# Antibody Fv substitutions against a SnoaL-like domain-containing protein

Target, a SnoaL-like domain-containing protein: MTRTDLHSDALPSTVRGFLAAGTVHDADTASSFLTADVVVVDQDETFRGRDEVHAFLRDAGSEFEYTTEQTGARRVDDDHWVVTLRLEGTFPGGVAELDYRFTLRAGLIAELVIANHEA

Starting Fv, numbered sequentially along each chain: VH: EVQLVESGGGLVQPGGSLRLSCAASGFSIRFAVIHWVRQAPGKGLEWVASIAHFMSLYSYADSVKGRFTISADTSKNTAYLQMNSLRAEDTAVYYCARQVKVKDENGNSYLMVEYWGQGTLVTVSS VL: DIQMTQSPSSLSASVGDRVTITCRASQSTDNGLAWYQQKPGKAPKLLIYSDDTLQSGVPSRFSGSRSGTDFTLTISSLQPEDFATYYCQQTDRSGILTFGQGTKVEIK

Predicted starting complex, target first:
């Protein structure tokens, strides 16, 4: 299947800011891009509201070293974006590719679904 | 205080199955990296399997691939090692261990396997 | 895959002796090498991580060093509680733990 991938500069500033804060594990800054009622779905677990999501952002990946490379991005529409990240690090398997599926509302992240990338 | 407590070991015949548990306290396994490491009687330490639950990532030593399955239940804060098709050479004390990351005063990060349970004995014997 | 050869496999020593244990690795990682102490019937205890950094609570008579892919654990003055088996360990790029075969330090 062929789809158009986007350069990272084409992403909404909210999405870019959220991802940049995540790269340095700045959960406070990352949380500033979220709606009050944000929902994050990570694999099979759901985190609701800023307090639960803040704890997720603080703790996820905190116990290993890794690098992050954006390997894809696509726009579904102005409020729905998918960013593919390649992680390499000291976790089981050493390499992971993840899709970050963003739903925006009024320029803030209202939902983020994180799952393994399926090519 | 971080603690890991293994359970579920015992005597089992070759070809049998056991499930080991690693009950964690003082931290959440949701975001942890947990390892299983075994030690046959009188022998050294051998890595068996690892899990990063929040990423759904798992790895196994070649000696156990296809026979062992590592998993976690975050509601019970417990990791598991399902051991099938057991062999005499699987006889060992099984430890679970937690990997942590620390930073030094210069901001450098280091990984270490700091916390270990006391182990549970699995004996595979006719 | 990291391969590690630990030597000697055993040694006998007296209280007060300087003890040196060597671990040779096929490669080294940026995370470095760890040393563990294990007493009979007990879980391994982390002594040193990142080649030469002492874990909190570990006596200063323990030290680690590195030259290329050769790593050394030194006990400057052996104490009665130091009779144990020692393991080196590295974590590779895919998160696999690799241990040396162990060195048993016995009372002479």
């Amino acid at each position: 299947m062929t789809r158009t991938d986007l350069h990272s500069d084409a992403l909404p500033s909210t999405v870019r800011g959220f991802l940049a804060a995540g790269t340095v594990h700045d959960a406070d800054t990352a949380s500033s891009f979220l709606t009050a009622d944000v929902v994050v779905v990570d694999q099979d677990e759901t985190f609701r509201g800023r307090d639960e999501v803040h704890a997720f952002l603080r703790d996820a990946g905190s116990e290993f070293e890794y690098t992050t490379e954006q390997t894809g991005a696509r726009r579904v529409d102005d409020d729905h974006w998918v960013v593919t990240l390649r992680l390499e690090g000291t976790f089981p398997g050493g390499v992971a590719e993840l899709d970050y599926r963003f739903t925006l509302r009024a320029g803030l992240i209202a939902e983020l679904v994180i799952a393994n990338h399926e090519a | 205080e971080v603690q890991l407590v293994e359970s579920g070991g015992g005597l089992v015949q070759p070809g049998g199955s056991l499930r080991l548990s690693c009950a964690a306290s003082g931290f959440s396994i949701r975001f942890a990296v947990i390892h299983w490491v075994r030690q046959a009687p009188g022998k050294g330490l051998e890595w068996v399997a690892s899990i990063a639950h929040f990423m759904s990532l798992y790895s196994y030593a070649d000696s156990v691939k296809g026979r062992f399955t590592i998993s976690a239940d975050t509601s019970k804060n417990t990791a598991y090692l399902q051991m099938n098709s057991l062999r005499a050479e699987d006889t060992a004390v099984y430890y679970c261990a937690r990997q942590v990351k620390v930073k030094d005063e210069n901001g450098n990060s280091y990984l270490m396997v700091e916390y270990w349970g006391q182990g549970t004995l699995v004996t595979v014997s006719s | 895959d990291i391969q590690m050869t630990q030597s000697p496999s055993s040694l006998s020593a007296s209280v007060g002796d300087r003890v040196t244990i060597t671990c040779r690795a096929s490669q080294s990682t940026d995370n470095g090498l760890a040393w563990y102490q294990q007493k009979p019937g007990k879980a391994p205890k982390l002594l040193i991580y990142s080649d030469d950094t002492l874990q909190s609570g570990v006596p200063s008579r323990f030290s680690g060093s590195r030259s290329g892919t050769d790593f050394t654990l030194t006990i400057s003055s052996l104490q009665p509680e130091d009779f144990a088996t020692y393991y080196c360990q590295q974590t590779d790029r895919s998160g696999i733990l690799t241990f040396g075969q162990g060195t048993k330090v016995e009372i002479k």

All structures and changes in binding described here are computed predictions, not measurements.

## The target loops around Phe64 and Pro92

Step 1 introduces heavy-chain Tyr58Leu and light-chain Ser94Ala. Tyr58 grazes target Pro92, and Ser94 shares a backbone-to-backbone hydrogen bond with target Gly93. The pair is predicted to be harmless, scoring level with the starting Fv, which remains the parent sequence. Both contacts persist, as expected when one is marginal and the other needs no side chain.

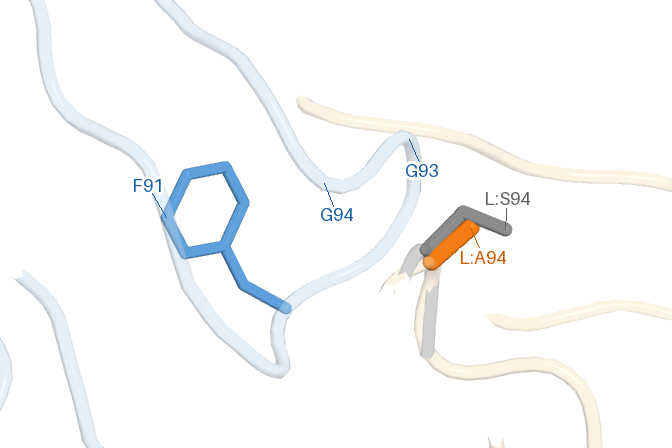
Light-chain Ser94Ala near target Phe91, Gly93 and Gly94, with the old side chain gray, the new one orange and target residues blue. These views use one predicted model apiece and draw its polar contacts as dashes; some don't hold up in repeat predictions, and the text doesn't count them.

Step 2 makes heavy-chain Phe54Val/Leu111Gln. Phe54, in CDR-H2, rests on target Ala60, Gly61 and Phe64, while Leu111, in CDR-H3, meets target Phe64, Glu65 and Thr90. Predicted affinity increases, and the variant becomes the parent sequence. Val54 keeps Ala60 and Phe64, Gln111 keeps only Thr90, and heavy-chain Lys101 now reaches Phe64, although hydrogen bonds to the target Glu63 backbone are lost. A smaller residue at 54 may ease the fit, and glutamine may suit the polar Thr90, but their contributions cannot be separated.

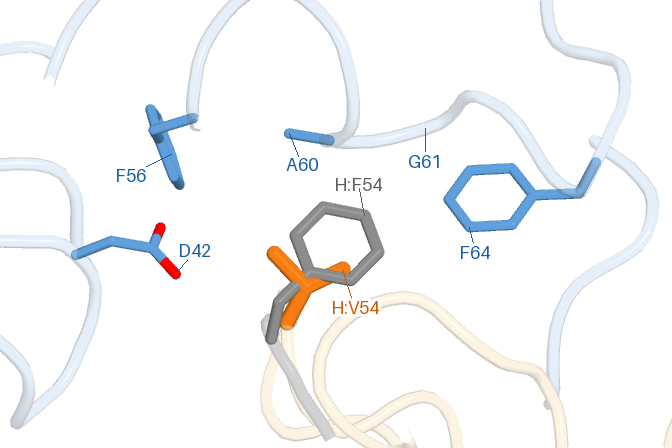
Heavy-chain Phe54Val with target Phe56, Ala60, Gly61 and Phe64.

In step 3, heavy-chain Val100Asp/Gln111Tyr replaces a valine that brushes target Glu63 and the glutamine against target Thr90. The variant scores far below the parent sequence and is dropped. Its complex cannot be modelled reliably, so the cause is conjectural: aspartate could repel Glu63, or tyrosine could be too large beside Thr90.

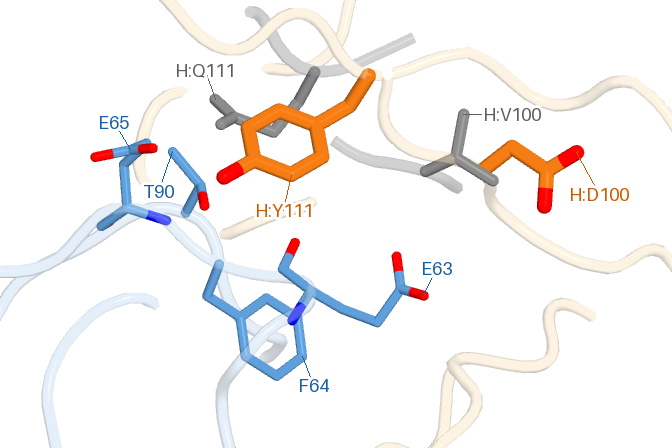
Heavy-chain Val100Asp/Gln111Tyr with target Glu63, Phe64, Glu65 and Thr90.

Step 4 tests heavy-chain Ser59Phe/Ser109His. Ser59 lies against target Pro92, and Ser109 hydrogen-bonds to target Glu65. Predicted affinity is much lower, and neither substitution is kept. The placement of the Fv becomes uncertain. Each substitution puts a ring where a small side chain already touches the target, so crowding at either site is plausible.

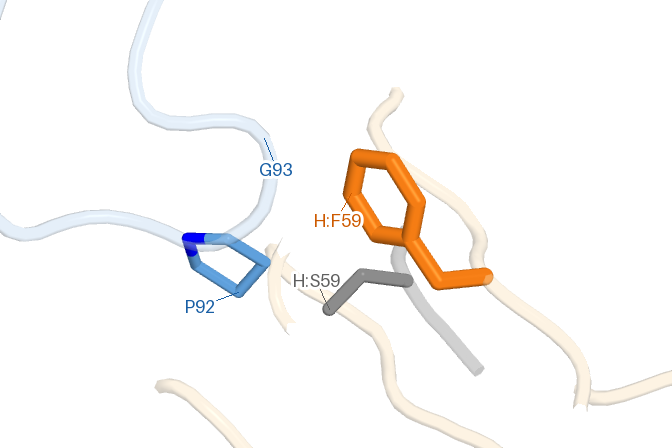
Heavy-chain Ser59Phe beside target Pro92 and Gly93.

Step 5 combines heavy-chain Lys101Tyr with light-chain Gly95Trp. Lys101 runs along target Glu63, Phe64 and Glu65, forming a salt bridge with Glu65, whereas Gly95 only skims target Phe91. The combination is predicted to be very harmful and is discarded. Tyr101 retains Phe64 and Glu65 but gives up Glu63 and the salt bridge. Trp95 covers target Gly89, Thr90 and Phe91 and hydrogen-bonds to the Gly89 backbone. This added contact may not repay the loss of charge pairing on an acidic surface, or tryptophan may itself strain CDR-L3.

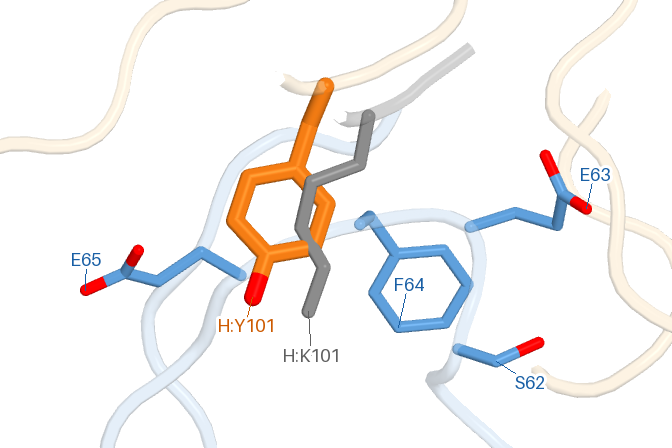
Heavy-chain Lys101Tyr with target Ser62, Glu63, Phe64 and Glu65.

Step 6 pairs heavy-chain Val100Gly with light-chain Arg93Ser. Val100 is at the fringe of target Glu63, and Arg93 makes glancing contact with target Glu88, Gly89 and Gly94. Predicted affinity decreases sharply, leaving the parent sequence unchanged. Neither new residue touches the target consistently, but such faint lost contacts do not explain the drop. Valine may support the shape of CDR-H3, or arginine may supply useful charge near Glu88.

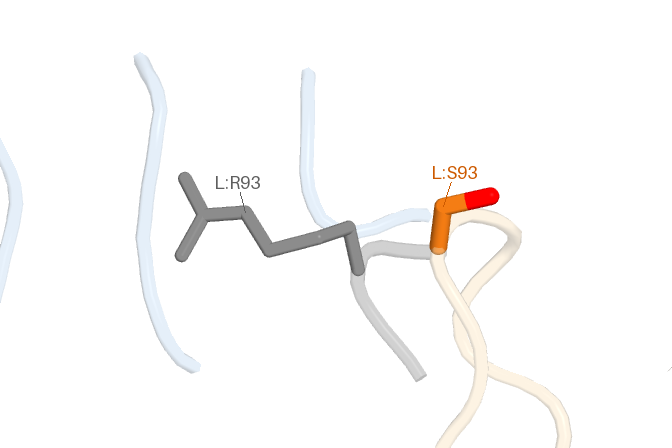
Light-chain Arg93Ser, with the old binder overlaid on the new pose and no target residue near enough to draw.

## The target Glu45 strand and the CDR-H2 contacts

Step 7 turns to CDR-H1 with heavy-chain Arg30Lys/Phe31Tyr. Arg30 forms a salt bridge with target Glu45 and leans on target Phe47, while Phe31 contacts target Phe56, Asp59 and Ala60. Predicted affinity is essentially unchanged, and the pair is not adopted. Lys30 preserves the salt bridge and Tyr31 stays on Asp59 and Ala60, though the Phe47 and Phe56 contacts lapse. Conserving the charge and the aromatic ring appears to suffice.

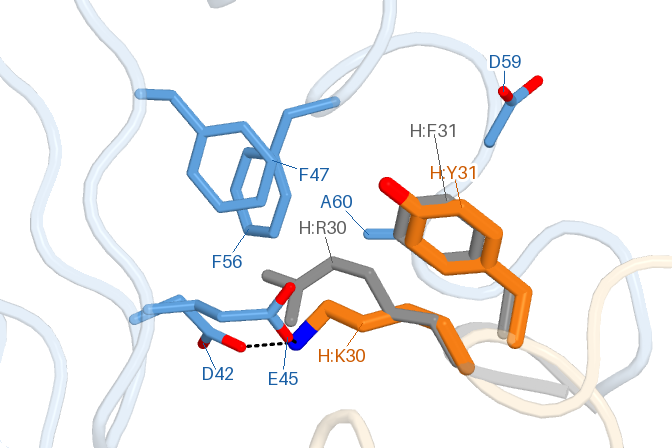
Heavy-chain Arg30Lys/Phe31Tyr with target Asp42, Glu45, Phe47, Phe56, Asp59 and Ala60.

In step 8, heavy-chain Ala52Tyr/Gln111Tyr alters the alanine against target Pro92 and the glutamine against target Thr90. The design scores far below the parent sequence and is set aside. No dependable binding mode emerges. Tyr111 is shared with step 3, which makes it a suspect, but a tyrosine in place of the small Ala52 could also obstruct Pro92.

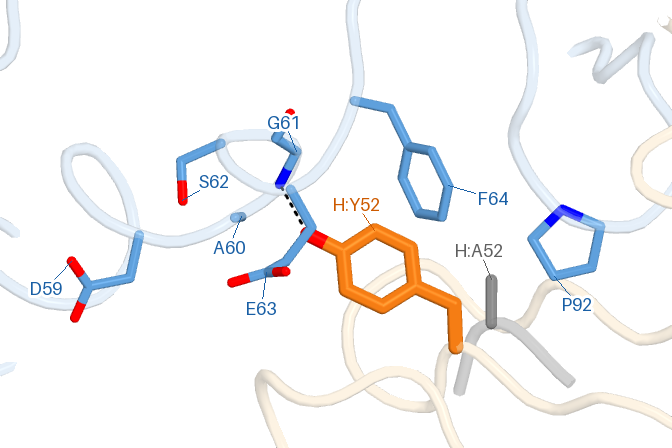
Heavy-chain Ala52Tyr with target Asp59 through Phe64, and Pro92.

Step 9 makes heavy-chain Ser56Lys/Leu57Tyr. Ser56 hydrogen-bonds to target Gln43, and Leu57 sits against target Phe91 and Ala96. These substitutions are predicted to be strongly harmful together and are not carried forward. The modelled complex is too uncertain to assign contacts. Both side chains grow, possibly beyond the room available to this part of CDR-H2.

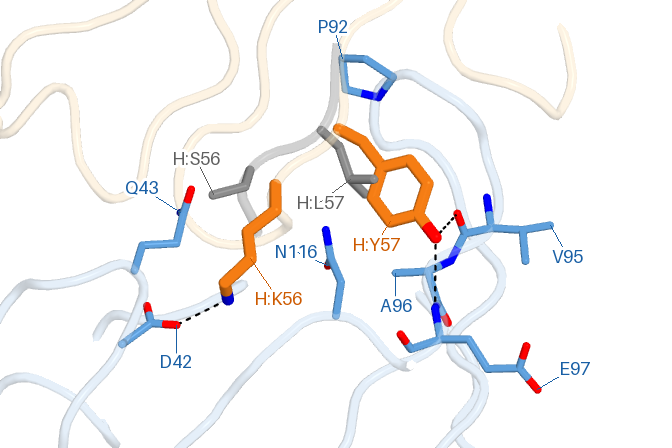
Heavy-chain Ser56Lys/Leu57Tyr with target Gln43, Pro92, Ala96 and Asn116.

Step 10 applies heavy-chain Arg30Lys/Leu57Val, again changing the arginine at target Glu45 and Phe47 and the leucine at target Phe91 and Ala96. The variant scores above the parent sequence and replaces it. Lys30 now forms salt bridges with both target Asp42 and Glu45 and hydrogen-bonds to the Asp42 backbone, while Val57 shifts onto target Pro92. Heavy-chain Lys101 regains its backbone hydrogen bond to target Glu63. Lys30 does not reach Asp42 in step 7, so the shorter Val57 may help the Fv settle, although neither substitution is tested alone.

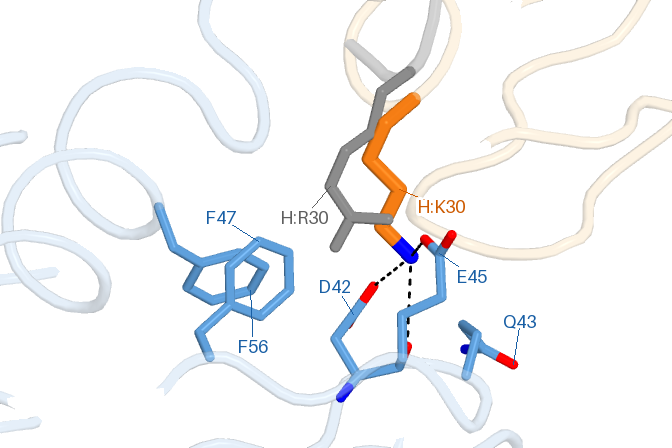
Heavy-chain Arg30Lys with target Asp42, Gln43, Glu45 and Phe47.

## The target Phe91–Pro92 patch and Asn116

Step 11 introduces heavy-chain Ala52Asp/Ser59Gln at two small residues that both touch target Pro92. Predicted affinity is far lower, so the parent sequence stands. The Fv again lacks a trustworthy placement. Larger polar groups, one of them charged, probably fit poorly against the nonpolar proline ring. Together with steps 4 and 8, this suggests that space here is limited.

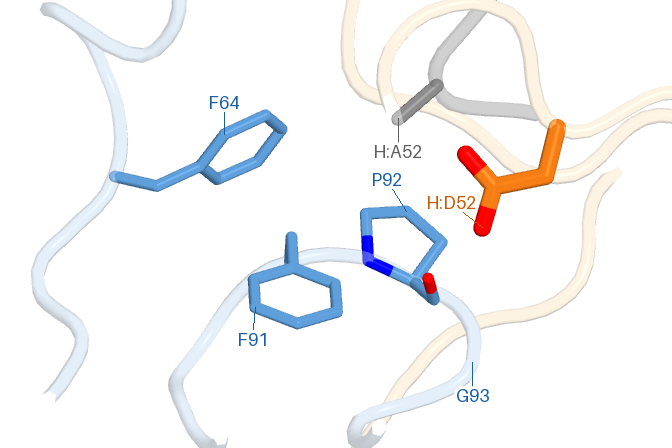
Heavy-chain Ala52Asp with target Phe64, Phe91, Pro92 and Gly93.

Step 12 tests heavy-chain Met55Leu/Ser56Gly. Met55 contacts target Phe64, Phe91 and Leu98 and makes a backbone hydrogen bond to target Asn116, while Ser56 hydrogen-bonds to target Gln43. The pair is predicted to be helpful and enters the parent sequence. Leu55 loses Leu98 but holds both phenylalanines and the Asn116 bond, and Gly56 only grazes Gln43 and Asn116. Nearby, heavy-chain Val54 gains target Phe56 and heavy-chain Val57 gains target Ala96. Glycine may let the loop nestle closer, or leucine may fit the aromatic patch more snugly.

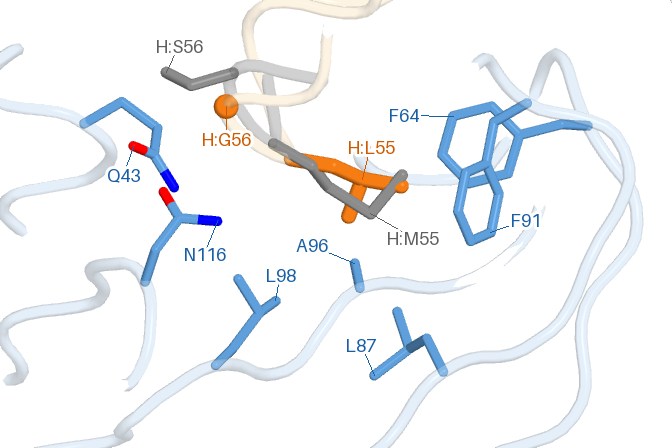
Heavy-chain Met55Leu/Ser56Gly with target Gln43, Phe64, Phe91, Leu98 and Asn116.

In step 13, heavy-chain Val57Ser/Ser109Leu replaces the valine against target Pro92 and Ala96 and the serine hydrogen-bonded to target Glu65. Predicted affinity decreases, and the variant is dropped. Ser57 trades its nonpolar contacts for a hydrogen bond to the Pro92 backbone, and Leu109 touches Glu65 but cannot hydrogen-bond through its side chain. The bond from heavy-chain Leu55 to target Asn116 also disappears. Each site seems to receive the polarity better suited to the other.

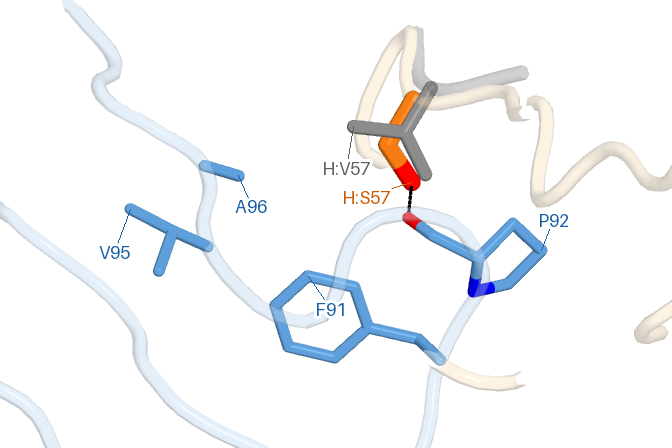
Heavy-chain Val57Ser with target Phe91, Pro92, Val95 and Ala96.

Step 14 makes heavy-chain Ser50Phe/Ile51Val. Ser50 rests against target Pro92, which Ile51 only brushes. The variant scores far below the parent sequence and is not retained. Phe50 reaches target Phe91 as well as Pro92, Val51 has no stable contact, and heavy-chain Leu55 loses its bond to target Asn116. The ring may displace CDR-H2 despite adding contact, though shortening Ile51 could also unsettle the loop.

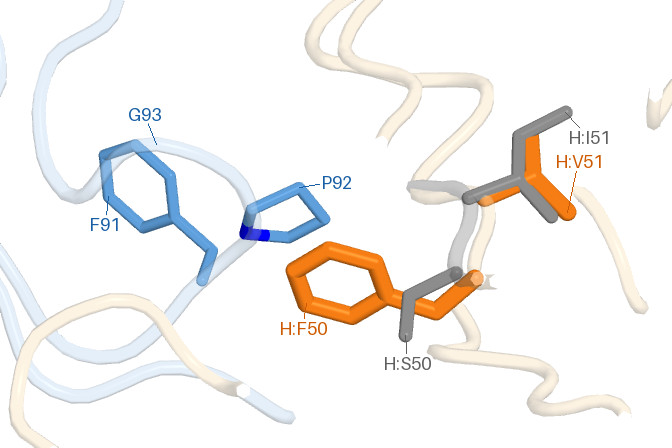
Heavy-chain Ser50Phe/Ile51Val with target Phe91, Pro92 and Gly93.

## The interface as a whole

The best design carries heavy-chain Arg30Lys/Phe54Val/Met55Leu/Ser56Gly/Leu57Val/Leu111Gln and the original light chain. Its predicted affinity is much higher than that of the starting Fv, and its interface is modelled with confidence.

Final Fv: VH: EVQLVESGGGLVQPGGSLRLSCAASGFSIKFAVIHWVRQAPGKGLEWVASIAHVLGVYSYADSVKGRFTISADTSKNTAYLQMNSLRAEDTAVYYCARQVKVKDENGNSYQMVEYWGQGTLVTVSS VL: DIQMTQSPSSLSASVGDRVTITCRASQSTDNGLAWYQQKPGKAPKLLIYSDDTLQSGVPSRFSGSRSGTDFTLTISSLQPEDFATYYCQQTDRSGILTFGQGTKVEIK

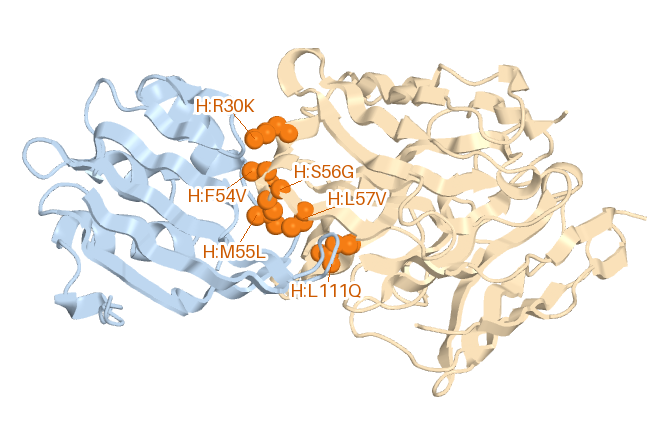
The final complex, with the target pale blue, the binder pale orange and side chains that differ from the start as orange spheres.

The predictions favor a compact CDR-H2 over the target's nonpolar patch. Heavy-chain Ser50, Ala52 and Ser59 stay small against target Pro92. Heavy-chain Val54, Leu55 and Val57 offer modest aliphatic side chains to target Phe56, Phe64, Phe91 and Ala96, with glycine at 56, while heavy-chain 31 supplies an aromatic ring at target Asp59 and Ala60.

Around this patch, they favor positive and polar partners: heavy-chain Lys30 for target Asp42 and Glu45, heavy-chain Arg98 for target Glu63, heavy-chain Lys101 and Ser109 for target Glu65, and heavy-chain Gln111 for target Thr90. Light-chain 94 binds target Gly93 through its backbone and accepts serine or alanine.

Because every substitution comes with a partner, the cautions for single positions are inferences. The predictions argue against enlarging heavy-chain 50, 52, 56, 57 or 59, placing tyrosine at heavy-chain 111, removing the charge at heavy-chain 101, or treating heavy-chain Val100 and light-chain Arg93 as dispensable because they make little contact.